# A minibinder against a Lactobacillales HNH endonuclease

The binder covered a mostly helical surface of an HNH endonuclease family protein from Lactobacillales. This surface comprised the N-terminal helix, a helical stretch rich in aromatic residues, and the loop beyond it. The structures and binding effects described here, however plausible, were computed and not measured.

Target sequence: MVKKLIAFASQRFTSLTKNDSVFDSGLDTPNYIFNFLDFVLWYQEKHGANRGIKDTDFEFKYRNSVEHFYPQNPNADEGHEKLPPEELNNFGNLCIMARGHNSLRSNLMPDAKIKEFKATDQSLKFELMQKLAENDGIWYIDQINKHSHRTNVI

Starting binder: MKRFRSPEEIERYYKRVFEEKLDAAESAGATPEEKYDLLKGELMEILERQPAYIAEALLAIEKVFERR

Predicted structure:
Amino acid sequence: MVKKLIAFASQRFTSLTKNDSVFDSGLDTPNYIFNFLDFVLWYQEKHGANRGIKDTDFEFKYRNSVEHFYPQNPNADEGHEKLPPEELNNFGNLCIMARGHNSLRSNLMPDAKIKEFKATDQSLKFELMQKLAENDGIWYIDQINKHSHRTNVI
Amino acid sequence: MKRFRSPEEIERYYKRVFEEKLDAAESAGATPEEKYDLLKGELMEILERQPAYIAEALLAIEKVFERR
């Protein structure tokens, strides 16, 4: 029963969000889009997706901060390039978190952000980006686009 | 229109609503298919009127059936 209800709702939700181009909204992406993705990721992991993200009990927490995985202002002294705005603000580089920007500083590279990440940040999308970055050994334009494509077709 | 301060409030609200509706349906002798149609109808209403709440409603359904 539950699997059928989730499949029904996911299909209808995906149809509605594609018609509204919600995944092209960048930083204006409504919070409920992130909530829906995190629920789907949790449910799939609980049922054997094996992405290496958390599969424990899931409860929504208040989350008010949309965060960049690749930073807006990377440290140029370390040779890190700024992303163009369309990649920087792509849904595939964003997540929502319980903590604000001061928990994941705007200039930290993904590997440093991974070290700062805590369970209390409440972002399965962040955990997924972490796993994809660890798998490829890099997080840049190709990874952002791959992640975006994977999450746009839920 | 209900005002919710957090996703946790939305989830708890729908958990209560679904538990009450399922208990009433079971007391009336509802079949598993009738309970499915009941909840499908509730999800259709949410998607049409308040799509922002769908993830919390789905999590509520999962938690309700986890206990049953």

Each variant was made from the incumbent, the best design up to that point, and compared with it. Mutations and numbered "positions" always refer to the binder.

## Binder helices 2 and 3 along the target surface

The first variant combined A to I at position 55 with L to Y at position 59, both in helix 3. A55 had rested against target N35, F36 and F60, and binder L59 against target F39, W42 and F60. Versus the starting design, the pair was predicted to bind far worse and was dropped. No reliable pose emerged. The larger side chains may have crowded this aromatic patch, though their effects could not be separated.

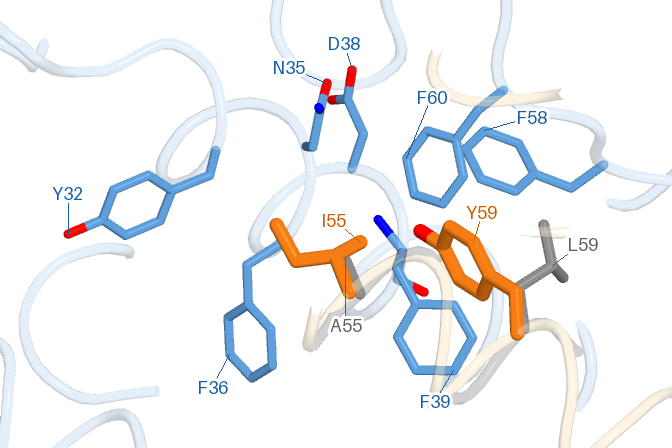
A to I at 55 and L to Y at 59, laid onto the earlier pose, with old side chains gray, new ones orange and target residues, including F36, F39 and F60, blue. Dashes in these pictures mark polar contacts in a single prediction; only those that persist from model to model count as bonds in the text.

The next mutation was L to I at position 47 in helix 2, where leucine had touched target R12 and F13. The modelled interface was much less stable, and the incumbent stayed. The variant could not be placed with confidence. Isoleucine branches closer to the backbone than leucine, which may have been awkward among the neighbouring side chains of this design.

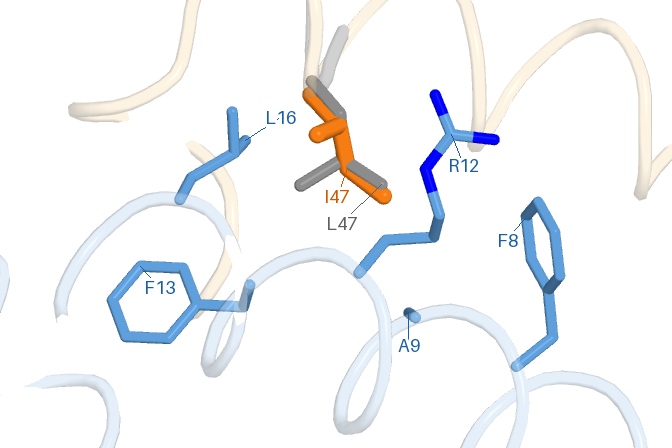
L to I at 47, overlaid on the earlier pose near target A9, R12 and F13.

Also in helix 2, K to W at position 35 came with K to M at position 40. The lysines had grazed target M1 and lain against target F8, respectively. Predicted binding moved sharply downward, so both lysines were retained. The model gave no dependable contacts to explain why these more hydrophobic residues fared badly.

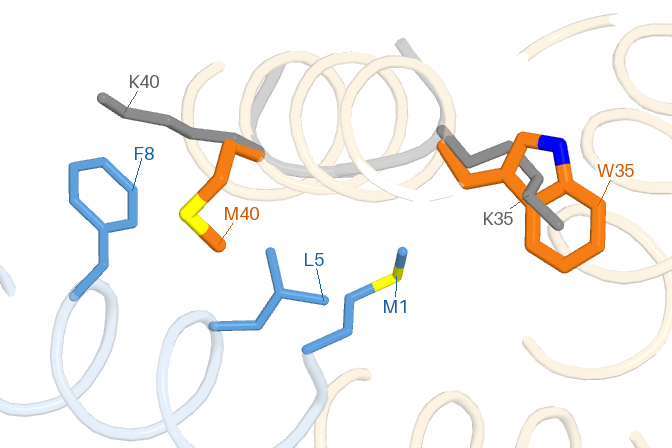
K to M at 40 and K to W at 35, on the earlier pose beside target M1, L5 and F8.

L to Q at position 47 put a polar amide where leucine had met target R12 and F13. With this mutation the modelled complex seemed more tightly bound, and the variant became the incumbent. Q47 kept both partners, packed against target A9 and hydrogen bonded to its backbone. That bond plausibly helped fix helix 2 in place. Elsewhere, binder L39 gained target M1 and binder M44 gained target R12, while binder A52 loosened from target Y32 and binder L58 from target I6 and A9.

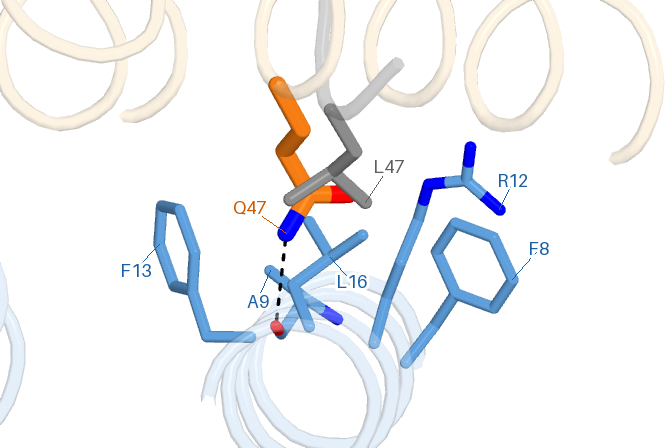
L to Q at 47, with target F8, A9, R12 and F13.

## The length of helix 3 and its neighbours

P to M at position 51 replaced a proline near the start of helix 3 that had leaned on target Y32. Against the incumbent, it was predicted to bind far worse and was not kept. No trustworthy pose was found. Proline restricts the backbone and often suits a helix's first turn, so a flexible methionine may have loosened the local shape.

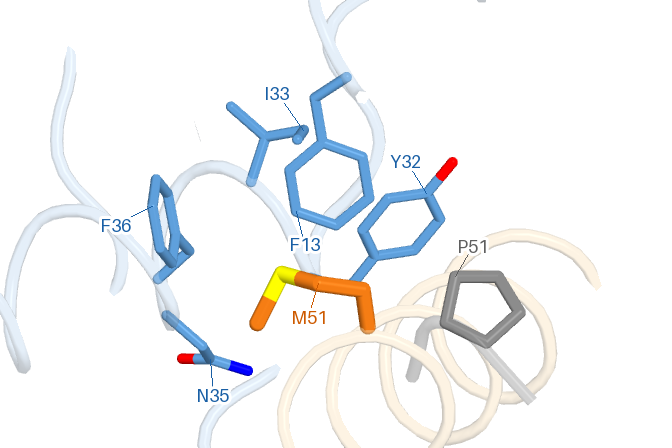
P to M at 51, superposed on the earlier pose near target F13, Y32 and F36.

Another variant carried Y to L at position 36, I to L at position 54 and E to Y at position 62. Y36 had covered target M1, K4 and L5, and binder I54 had touched target F13 and F36. Binder E62 had lain against target W42 and Y43, with a salt bridge to target K46 and a hydrogen bond to target H47. The computed interface was less stable, and the incumbent stood.

L36 kept its contacts, but binder L54 lost target F13. Binder Y62 kept only the aromatic packing, and the bridge from binder E66 to target K46 also disappeared. Lost charge pairing was a plausible contributor.

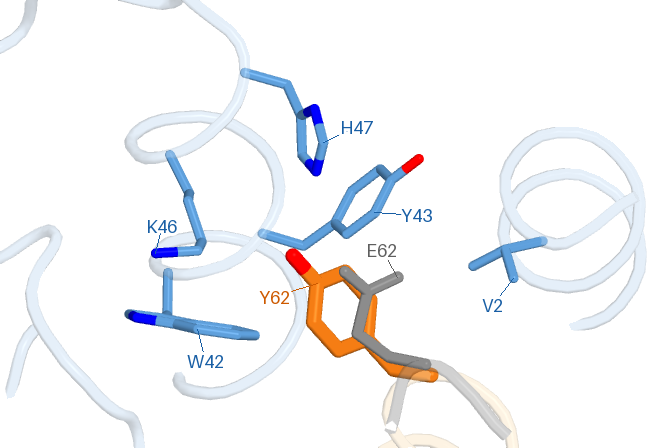
E to Y at 62, with target W42, Y43, K46 and H47.

Q to M at position 47 was paired with L to I at position 58. The glutamine had bonded to the backbone of target A9 and touched target R12 and F13, while the leucine had met target F36 and F39. The predicted direction of binding was steeply downward, and neither mutation was carried forward. With no reliable pose, a lost hydrogen bond and a poorly fitting branch at position 58 both remained possible causes.

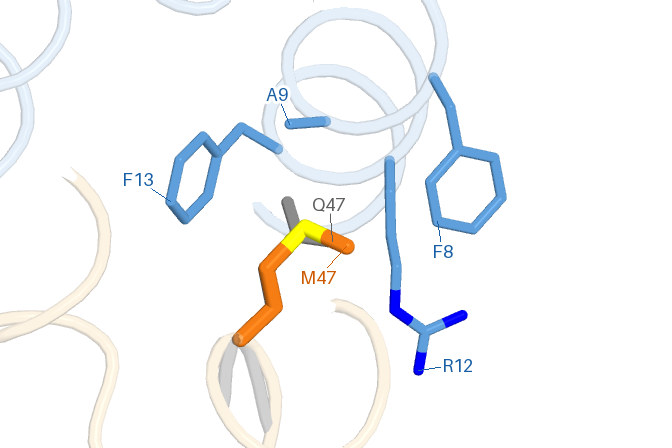
Q to M at 47, laid onto the earlier pose beside target A9, R12 and F13.

Y to V at position 36 came with A to R at position 52. The tyrosine had spanned target M1, K4 and L5, whereas the alanine had only brushed target Y32. The modelled complex seemed about as tightly bound, which left the incumbent in place. V36 reached only target M1, binder L39 lost that same residue, and binder R52 remained at the fringe of target Y32. The tyrosine's broad contact therefore appeared dispensable, at least in this pairing.

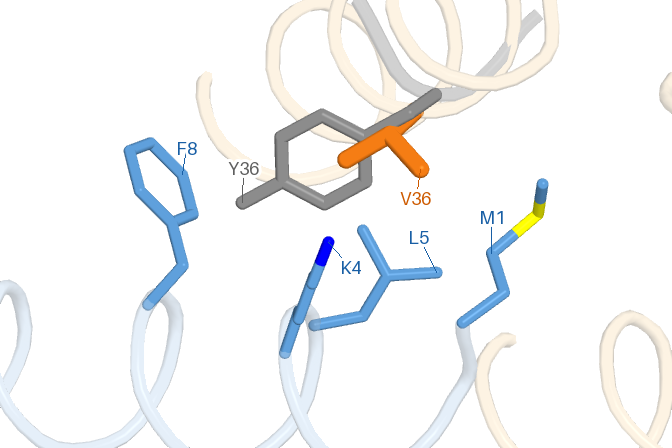
Y to V at 36, with target M1, K4, L5 and F8.

E to D at position 66 shortened an acidic side chain near the end of helix 3 that had formed a salt bridge with target K46. The variant was predicted to bind about as well as the incumbent and was not adopted. D66 kept the bridge, suggesting that either length could bring the charge within reach.

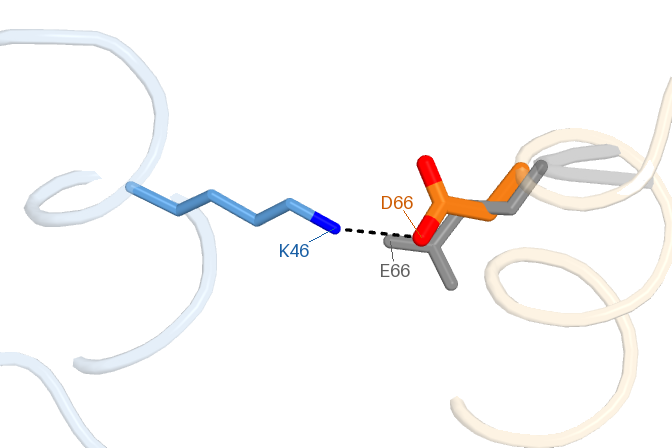
E to D at 66, with target K46.

The next variant joined K to A at position 35, A to Q at position 52 and L to F at position 58. The first two residues had skimmed target M1 and Y32, respectively, and the leucine had sat against target F36 and F39. The interface was predicted to be far less stable, and the variant was set aside. Its placement was uncertain. A bulky ring in the middle of the interface was a likely suspect, but was not tested alone.

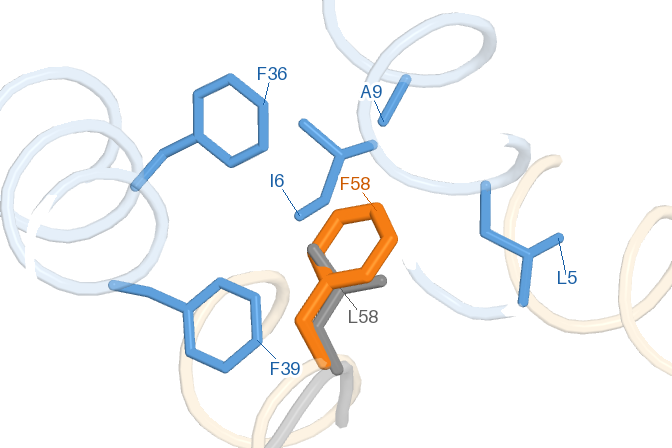
L to F at 58, overlaid on the earlier pose among target L5, A9, F36 and F39.

A to D at position 52 accompanied E to S at position 62. The alanine had hardly reached target Y32, while the glutamate had engaged target W42, Y43, K46 and H47. Expected binding fell steeply, and the incumbent remained. No dependable pose was obtained. Serine lacks both the reach and the charge of glutamate, although the new aspartate could also have contributed.

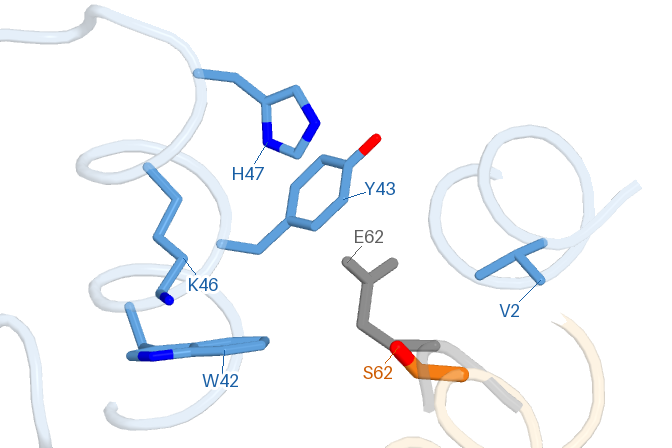
E to S at 62, with target W42, Y43, K46 and H47.

## The target's N-terminal helix, aromatic patch and loop

In helix 2, M to A at position 44 was combined with Q to I at position 47. The methionine had touched target F8 and R12, and the glutamine target A9, R12 and F13, with its backbone hydrogen bond to A9. The modelled complex seemed more tightly bound, and this variant became the incumbent.

A44 touched only target F8, while binder I47 kept the glutamine's packing partners without the hydrogen bond. This design differed from the earlier, much weaker-ranked I47 variant only at position 44. Alanine there thus made the difference when isoleucine was present, perhaps by leaving room for the branched side chain one helical turn away.

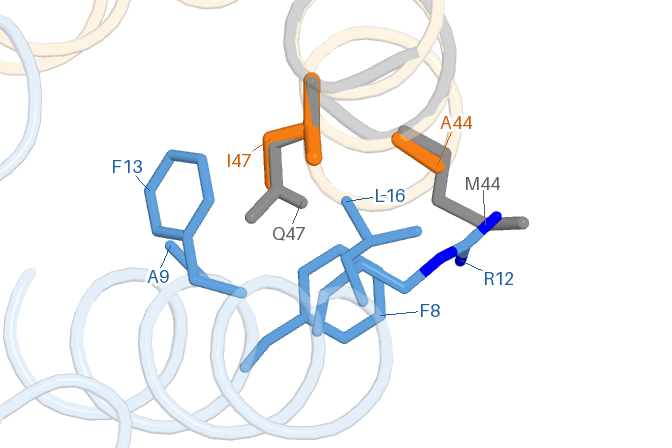
Q to I at 47 and M to A at 44, with target F8, A9, R12 and F13.

P to V at position 51 exchanged the proline lying against target Y32 for a residue of similar size. Versus the new incumbent, it was predicted to bind far worse, and proline stayed. The variant had no well-defined pose. Since compact valine fared like methionine, backbone shape seemed a better explanation than bulk alone.

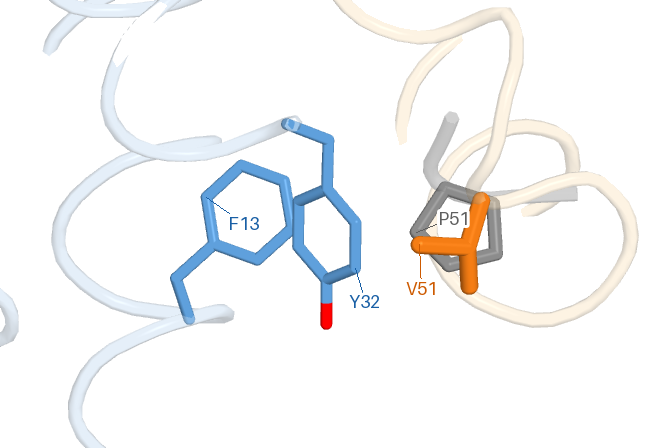
P to V at 51, on the earlier pose near target F13 and Y32.

S to A at position 27, P to E at position 32 and E to I at position 56 altered all three helices. Binder S27 and E56 had made no steady target contact in the incumbent, and binder P32 had only grazed target M1. The computed interface was more stable, and all three mutations passed into the new incumbent.

I56 now packed against target F60, while binder A27 and E32 were no more engaged than their predecessors. Binder L58 gained target L5, and binder P7 lost target K61. A hydrophobic side chain against the loop's phenylalanine was a plausible benefit, but no variant separated it from possible effects of the other mutations on the fold.

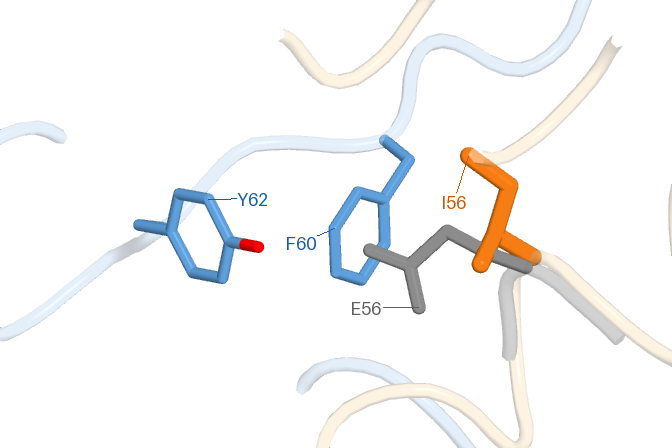
E to I at 56, with target F60 and Y62.

P to I at position 51 placed a larger branched residue where proline had met target Y32. Predicted binding went sharply downward, and the mutation was discarded. I51 scarcely reached target Y32, and binder P7, L39 and I47 lost target F60, M1 and F13, respectively. A new salt bridge from binder E48 to target R12 did not compensate, nor did packing of binder L59 on target F60 and binder F65 on target V2. Such scattered changes suggested that proline helped set how the whole binder sat.

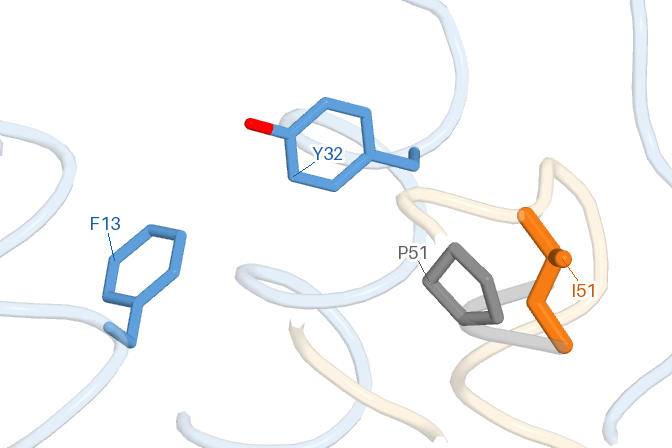
P to I at 51, with target F13 and Y32.

L to V at position 39 came with L to F at position 58. The first leucine had touched target M1 and L5, and the second target L5, F36 and F39. The modelled complex seemed much more loosely bound, so both leucines stayed. V39 barely reached target L5, while binder F58 kept its aromatic partners and traded target L5 for target F8 and A9. Binder A55 gained target F60, and binder L59 lost target F58. Shrinking one side chain while enlarging the other may have upset the fit around target L5.

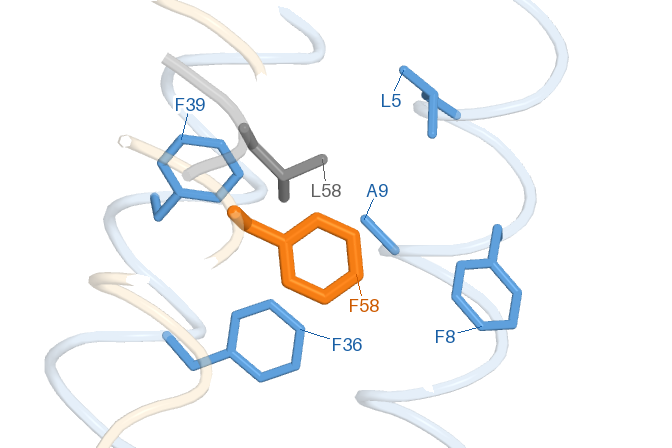
L to F at 58, with target L5, F8, A9, F36 and F39.

Another variant combined Y to V at position 36, I to M at position 47 and L to V at position 59. The tyrosine had covered target M1, K4 and L5, the isoleucine target A9, R12 and F13, and the leucine target F39, W42 and F58. It was predicted to bind worse than the incumbent and was dropped.

M47 kept the same partners, but binder V36 touched only target K4, and binder V59 met target F39 and F60. Binder L39, I54 and L58 lost target M1, F36 and L5, respectively, and binder E8 came near the like-charged target E59. Thinner packing from the shorter valines was one possible cause.

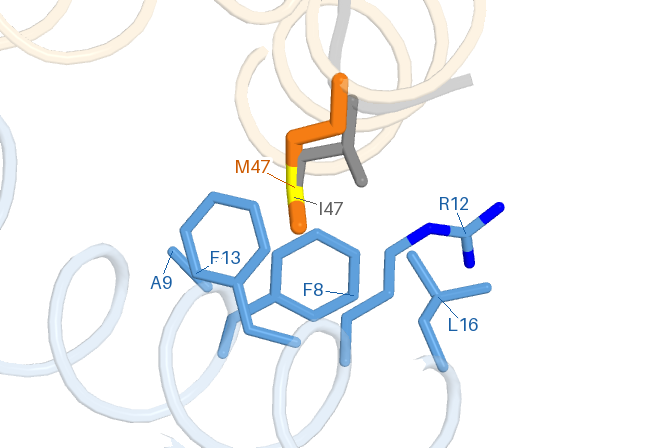
I to M at 47, with target A9, R12 and F13.

A to L at position 44 was paired with I to Y at position 47. The alanine had touched target F8, and the isoleucine target A9, R12 and F13. The predicted interface was less stable, and the incumbent held. L44 spread over target F8, R12 and F13, while binder Y47 touched target F13 and Y32 and hydrogen bonded to the latter. Binder A55 gained target F60, and binder L58 lost target L5. The bulkier pair may have sacrificed a close fit near target A9 that the new contacts could not repay.

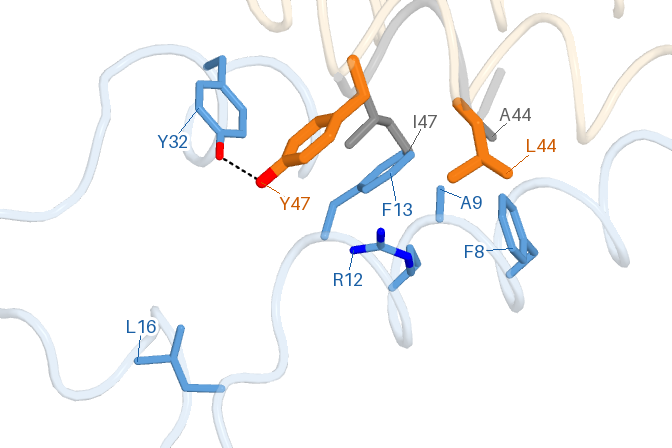
I to Y at 47 and A to L at 44, with target F8, R12, F13 and Y32.

## The whole interface

The best design overall: MKRFRSPEEIERYYKRVFEEKLDAAEAAGATEEEKYDLLKGELAEIIERQPAYIAIALLAIEKVFERR

It was predicted to bind far better than the start, with a confidently modelled interface. Its net mutations were S to A at position 27, P to E at position 32, M to A at position 44, L to I at position 47 and E to I at position 56.

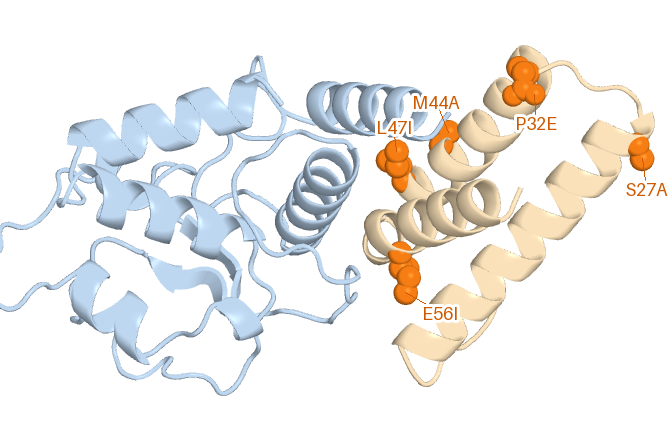
The final complex, with the target pale blue, the binder pale orange and side chains that differ from the start as orange spheres.

The predictions favored a closely fitted hydrophobic face across two binder helices. In helix 2, binder L39 and L43 covered target L5, and a small A44 suited I47 against target A9, R12 and F13. With methionine at position 44, glutamine was the preferred residue tried at 47. In helix 3, they favored proline at position 51 against target Y32, a small residue at 55, and aliphatic side chains at 54, 56, 58 and 59 against target F13, F36, F39, W42 and F60. Acidic residues at positions 62 and 66 complemented target K46, with either acid serving at 66.

The clearest thing to avoid was replacing binder P51. The predictions also disfavored isoleucine at 47 beside methionine at 44. On the less direct evidence of combined mutations, they disfavored bulky residues at both 44 and 47, replacing the leucines at 58 or 59, and removing the glutamate at 62.